Researcher: The target is a glutaredoxin-like protein from Heteroscleromorpha: MAARFLSSFSRQLPVLTFFTKQGGCSLCEEARTILDKYKDQFVYEEVCIDTSEGAKWYEAYKHDIPVLHINGRYLMKHRINEDKLLEALSSK

The starting binder is a nanobody: QVQLQESGGGLVQAGGSLRLSCAVSGIDIRFYYMYWYRQAPGKQRELVAIIGLTGVTQYADSAKGRFTISRDNTKNTVYLQMDNLKPEDTAVYYCNALQNDDDYWGQGTQVTVSS

A model of the two together, with the target as the first chain:
Amino acid sequence: MAARFLSSFSRQLPVLTFFTKQGGCSLCEEARTILDKYKDQFVYEEVCIDTSEGAKWYEAYKHDIPVLHINGRYLMKHRINEDKLLEALSSK
Amino acid sequence: QVQLQESGGGLVQAGGSLRLSCAVSGIDIRFYYMYWYRQAPGKQRELVAIIGLTGVTQYADSAKGRFTISRDNTKNTVYLQMDNLKPEDTAVYYCNALQNDDDYWGQGTQVTVSS
């Protein structure tokens, strides 16, 4: 499929998916603090890879946590690059 | 092999309702972002609605307040409820399952709204 191209002008907020794990993830907590600064610029969802609901993602992301997707596509891992995040959020 | 099969399209008068279904086989939709897109003749394909991994939803401005995306994980099926249809909603509607490099499309279902 071609990349998801919206009309020349899109106004809907992107869906941001934050992949995390239960307990013991200091990088996840640092990332959450940064994401909170921009919470009005996305629809937030969180997938915990060490639960039954998130288990499909465990093998893919267990060494990469936290991982971010924007509108279903991988964006970044570990620490948030704020410039890259803002660029992705401003893409319409 | 992955298949997405849309159904529920047809001809309807303005102001009417339709419910589109997207029956999926070969993947578990719980682990995919599910989309509805539409394409009218001579126009670019446009996003209509998204439902994320946890059930969060987002809509194009043209669909807000009239269309509702939902999923039934036990039937591995995604729906688009379309209410108060208008002639400008006339298009082929496509279901899409997306997760990183996994990008699957249905063949589309025609919706025609007459005035």

How does it sit?

Modeller: All the structures and outcomes here are computed, and none is measured. Numbering runs sequentially along each chain, not by an antibody scheme.

The binder covers several target strands and a neighbouring helix. In CDR1, Phe31 meets target Lys56, while Tyr33 and Tyr35 reach the target's Asn71–Gly72 loop. CDR2 lies along the strand bearing target Val43, Glu45 and Val47. CDR3 touches target Trp57 and Gly72 through Tyr74, with Asp103 forming a salt bridge to target Arg73.

Researcher: The first step is T54P. Binder Thr54 rests against target Glu45, hydrogen-bonding through both backbone and side chain. What happens?

Modeller: It is expected to hurt badly, and no reliable pose emerges. Proline has neither a backbone NH nor a hydroxyl, so it probably cannot keep those bonds.

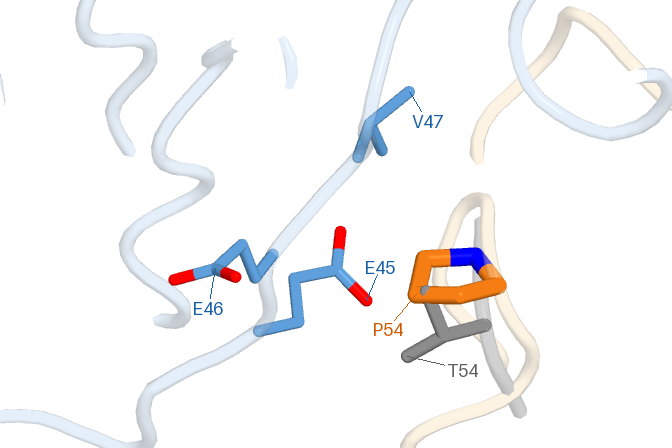
T54P near target Glu45 and Val47, with the old side chain gray, the new one orange and target residues blue. Each close-up shows one of several predicted models, with close polar atoms joined by dashes; the text follows the consensus of the predictions, so the two can differ.

Researcher: What about L53Q? Binder Leu53 nestles among target Phe19, Val47 and Trp57, its backbone bonded to Glu45.

Modeller: That design is less likely to bind, by the model. Glutamine keeps the backbone bond and hydrogen-bonds to target Trp57, but leaves Phe19 and Val47. A polar amide seems ill suited to this greasy patch.

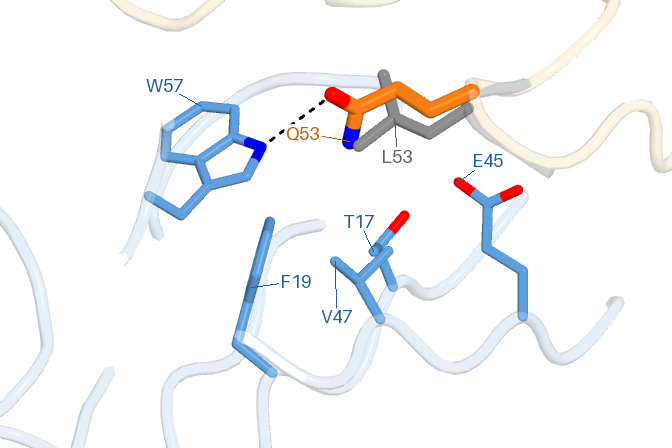
L53Q with target Phe19, Val47 and Trp57.

Researcher: And I50L, where the CDR2 isoleucine only grazes target Asn71?

Modeller: Predicted binding is about the same, so isoleucine stays. Leucine contacts target Val15, apparently adding little.

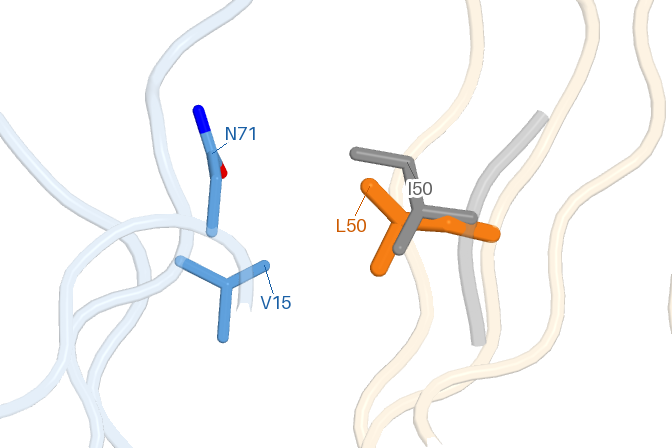
I50L with target Val15 and Asn71.

Researcher: L53F puts a ring where leucine meets target Phe19, Val47 and Trp57. How does it fare?

Modeller: The model makes it far less likely to bind and finds no dependable pose. The ring may be too bulky or rigid.

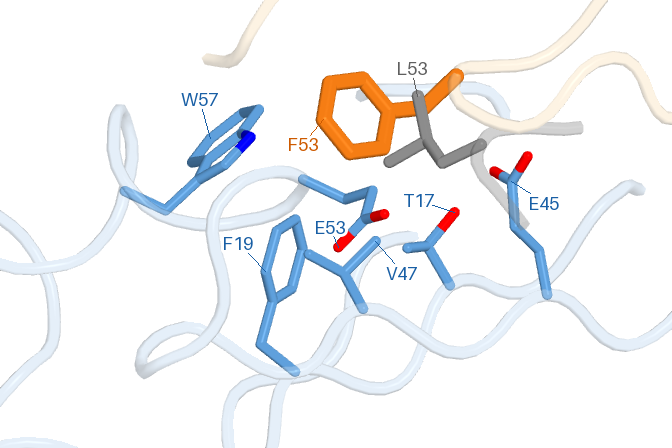
L53F with target Phe19, Val47 and Trp57.

Researcher: Y33L replaces the CDR1 tyrosine that touches target Thr17 and Gly72 and hydrogen-bonds to the threonine. What follows?

Modeller: This is expected to help, and it becomes the running best. Leucine gives up target Thr17 and settles against Val15, Asn71 and Gly72. Compact hydrophobic packing plausibly outweighs the lost bond.

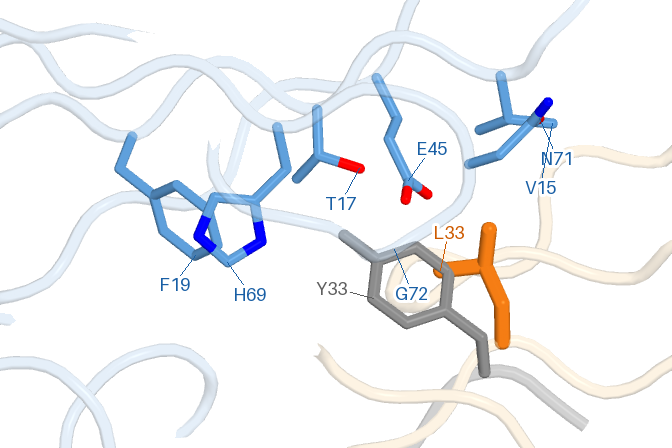
Y33L with target Val15, Thr17, Asn71 and Gly72.

Researcher: In CDR3, Gln99 leans on target Trp57. What does Q99E do?

Modeller: Binding becomes more likely, by the model, so it joins Y33L in the running best. Glutamate lies against target Lys56 and Trp57, with a salt bridge to the first and a hydrogen bond to the second. The acid seems to complement this helix.

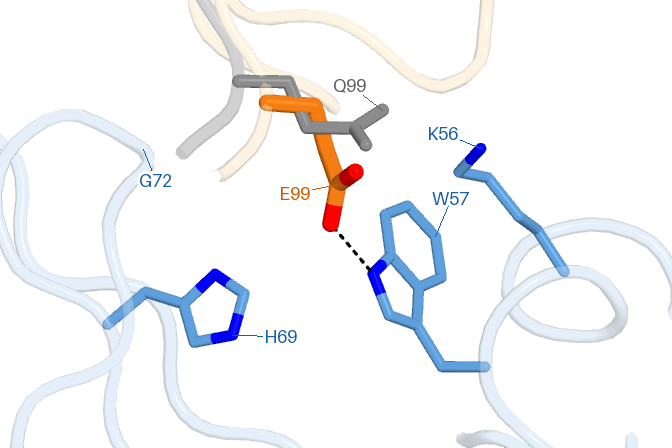
Q99E with target Lys56 and Trp57.

Researcher: How about L33S, at the leucine now touching target Val15, Asn71 and Gly72?

Modeller: It is expected to hurt greatly. Serine merely brushes target Gly72, and is probably too small and polar to fill the space.

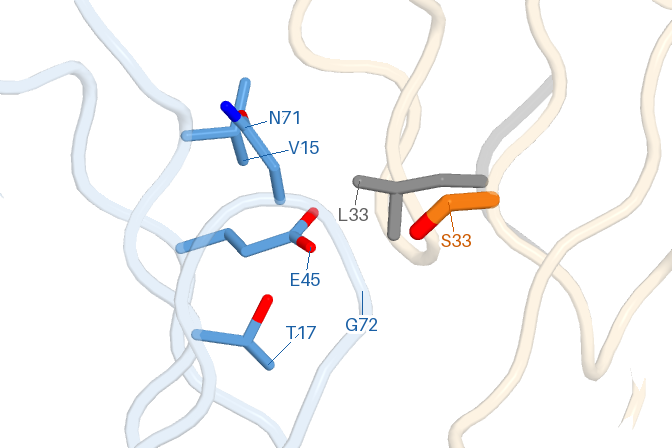
L33S with target Val15, Asn71 and Gly72.

Researcher: Take L53K+N100T. Binder Leu53 now touches target Glu45, Val47 and Trp57. In CDR3, Asn100 bonds to target Tyr61 and Tyr74 through its side chain, and to Gly72 and Arg73 through its backbone. What is predicted?

Modeller: The pair is much less likely to bind, by the model. Lysine loses target Val47, threonine keeps only the Gly72 bond, and binder Glu99 loses its salt bridge. Either mutation could be responsible.

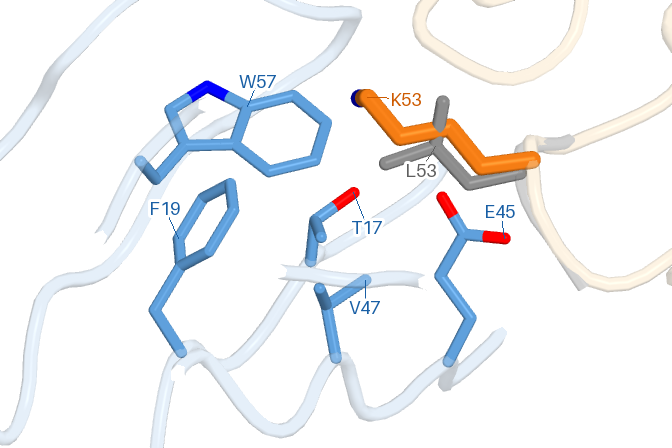
L53K with target Glu45, Val47 and Trp57.

Researcher: And N100G, removing the side chain that bonds to target Tyr61 and Tyr74?

Modeller: Little change is expected, so asparagine stays. Glycine keeps only the bond to target Gly72, but the pose shifts: binder Arg30 bonds to target Ser52, and binder Asp101 pairs with target Arg73. These gains may offset the losses.

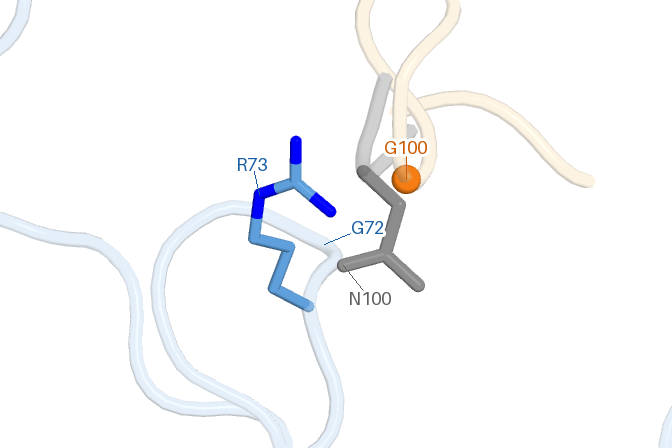
N100G with target Gly72 and Arg73, the old binder overlaid on the new pose.

Researcher: What does L53F do on this running best, where leucine contacts target Glu45, Val47 and Trp57?

Modeller: It is again expected to hurt severely. Phenylalanine keeps those contacts and adds target Thr17, but binder Glu99 loses its packing against target Lys56 and Trp57. The ring may disturb that neighbouring fit.

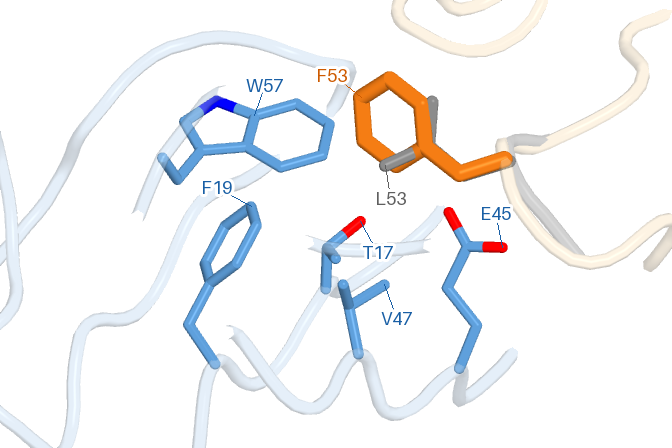
L53F with target Thr17, Glu45, Val47 and Trp57.

Researcher: And E99P, at the glutamate engaging target Lys56 and Trp57?

Modeller: By the model, binding is far less likely. Proline only skims target Arg73, and binder Asn100 loses its bonds to target Gly72 and Tyr74. Besides removing the charge, proline probably distorts CDR3.

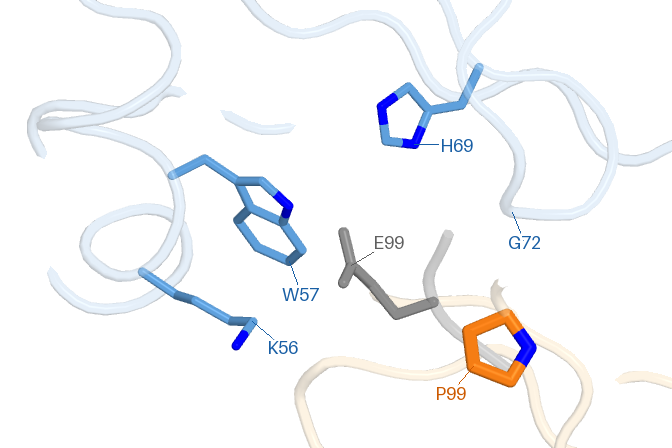
E99P with target Lys56, Trp57 and Gly72.

Researcher: In R30K+Q58E, CDR1's Arg30 scarcely reaches target Ser52, while CDR2's Gln58 touches target Gln12, Leu13 and Val43 and bonds to the Leu13 backbone. What results?

Modeller: Together they are expected to help, and both enter the running best. The new residues make the same contacts as the old, which leaves the gain unexplained, and neither can be credited alone.

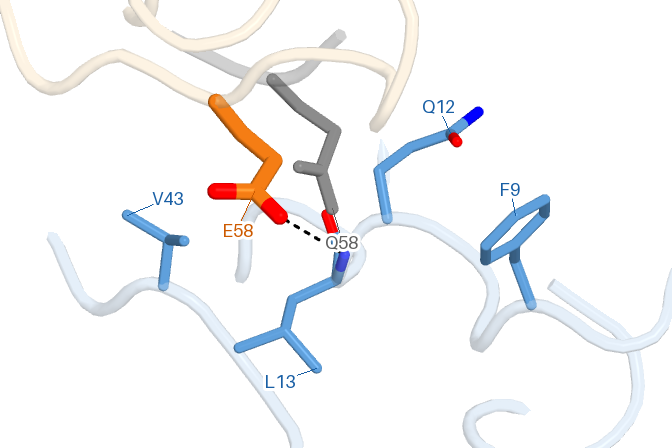
Q58E with target Gln12, Leu13 and Val43.

Researcher: Binder Asn100 still bonds to target Tyr61, Gly72, Arg73 and Tyr74. What about N100Y?

Modeller: The predicted harm is large. Tyrosine keeps the bonds made by its backbone and lies against target Tyr74, which apparently cannot replace the amide's two hydrogen bonds in this pose.

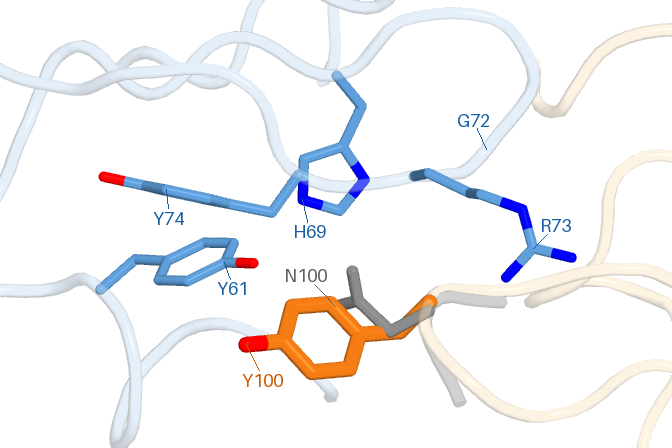
N100Y with target Tyr61, Arg73 and Tyr74.

Researcher: And N100D, putting a similarly sized acid among those same partners?

Modeller: This one is less likely to bind, by the model. The bonds to target Tyr61 and Tyr74 disappear. Aspartate's side chain cannot donate a hydrogen bond, which may be part of the reason.

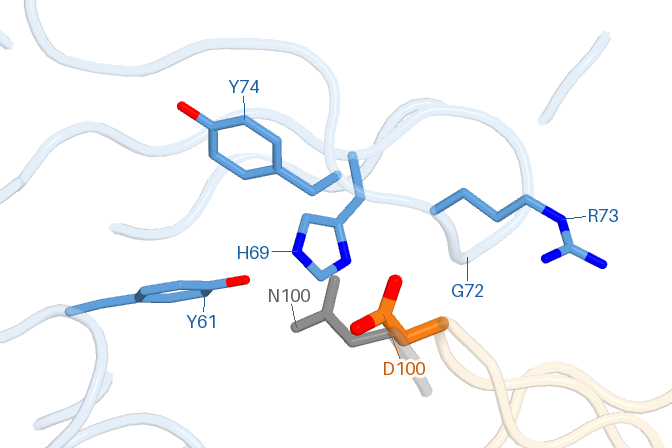
N100D with target Tyr61, Arg73 and Tyr74.

Researcher: T54R+N100T changes that asparagine along with the threonine bonded to target Glu45. How does it do?

Modeller: The combination is expected to hurt a great deal. Arginine reaches target Val47 and Glu53 but lacks the side-chain bond to Glu45, while binder Thr100 bonds only through its backbone. This step alone cannot separate the effects.

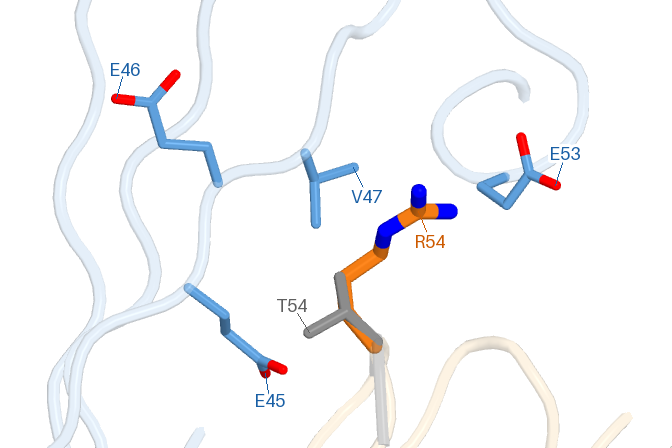
T54R with target Glu45, Val47 and Glu53.

Researcher: What of N100T alone, replacing the amide that bonds to target Tyr61 and Tyr74?

Modeller: It is expected to hurt, though less than the pair. Both bonds go, as does binder Glu99's packing against target Lys56. The comparison suggests that T54R carries a cost of its own.

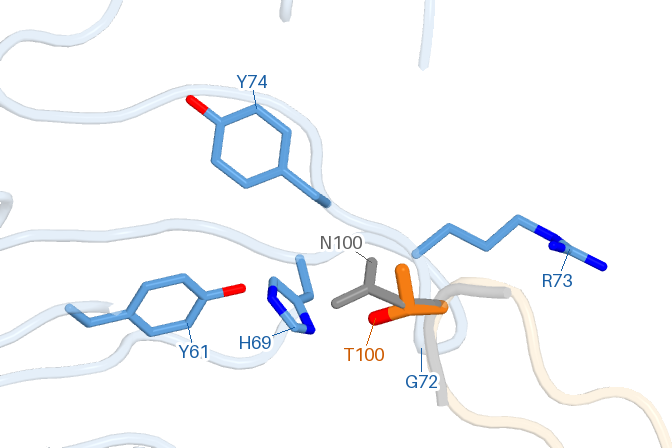
N100T with target Tyr61, Arg73 and Tyr74.

Researcher: In CDR2, Gly52 hardly touches target Glu45. What happens with G52S?

Modeller: The model rates it far less likely to bind. Serine gains a hydrogen bond to target Glu45, but binder Ile50, Val56 and Glu58 lose contact with target Val15, Glu45 and Gln12, respectively. Glycine's small size or flexibility may let CDR2 seat closely.

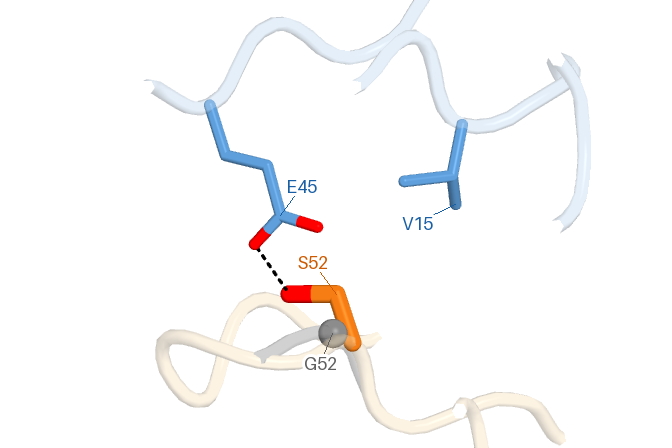
G52S with target Val15 and Glu45.

Researcher: And Y32K, at a CDR1 tyrosine in light contact with target Lys56?

Modeller: It is expected to hurt considerably. The new lysine sits close to target Lys56, and binder Glu99 loses packing there and its bond to target Trp57. Repulsion between like charges is a likely cause.

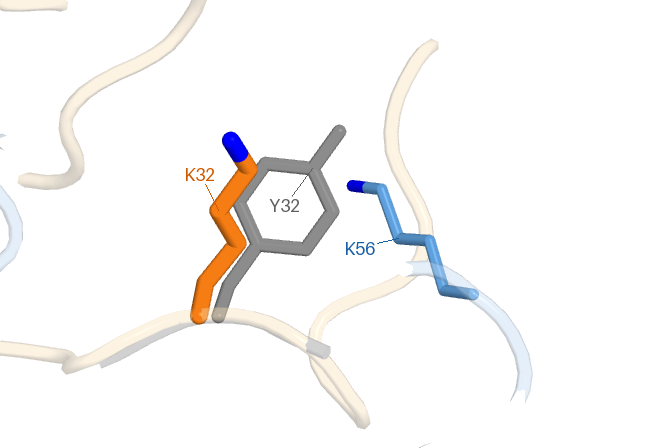
Y32K with target Lys56.

Researcher: V56L lengthens the CDR2 valine lying on target Val43 and Glu45. What is the effect?

Modeller: Binding is much less likely, by the model. Leucine retains only target Val43, and binder Tyr35 and Glu58 lose a bond to target Asn71 and packing on Leu13, respectively. The longer side chain may nudge the surfaces apart.

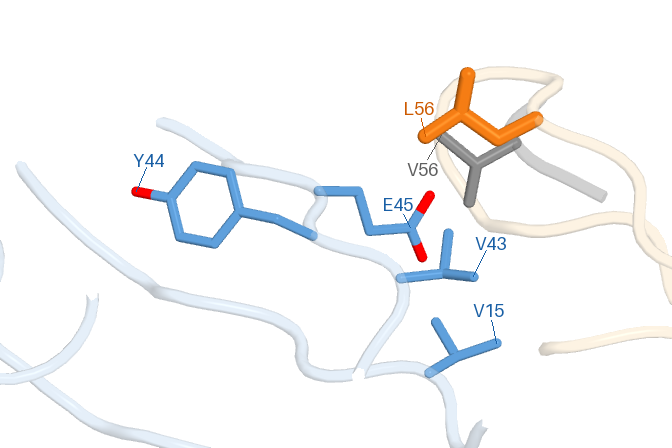
V56L with target Val43 and Glu45.

Researcher: Which design is best overall?

Modeller: The one carrying R30K+Y33L+Q58E+Q99E, which by the model is far more likely to bind than the start and has a confidently predicted interface: QVQLQESGGGLVQAGGSLRLSCAVSGIDIKFYLMYWYRQAPGKQRELVAIIGLTGVTEYADSAKGRFTISRDNTKNTVYLQMDNLKPEDTAVYYCNALENDDDYWGQGTQVTVSS

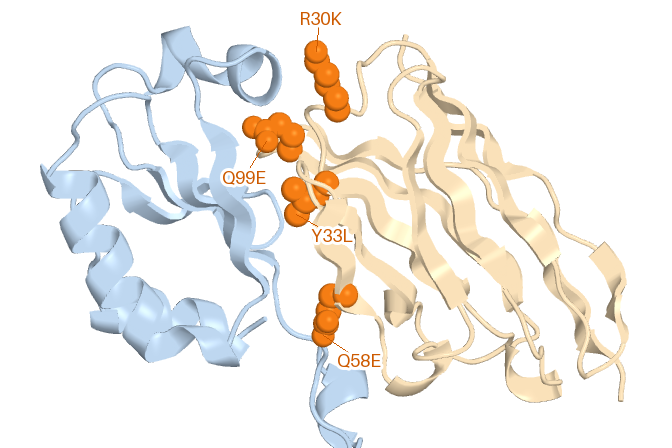
The final complex, with the target pale blue, the binder pale orange and the mutated side chains as orange spheres.

Researcher: What does this target want from a binder?

Modeller: The predictions favor leucine at binder position 33, against target Val15 and the Asn71–Gly72 loop, and at 53, against target Val47 and Trp57. Around target Glu45 they favor a close-fitting CDR2, with tiny Gly52, hydrogen-bonding Thr54 and compact Val56. Binder Lys30 and Glu58 are supported only as a pair.

In CDR3 they favor glutamate at 99, beside target Lys56 and Trp57, although its salt bridge is absent from the final model. At 100 they favor asparagine's bonds to target Tyr61 and Tyr74; of the replacements, only glycine keeps level, in a shifted pose. Binder Asp103 pairs with target Arg73 but is never varied.

They argue against proline at binder positions 54 and 99, serine at 33, an aromatic or polar residue at 53, extra bulk at 52, 54 or 56, and a positive charge beside target Lys56.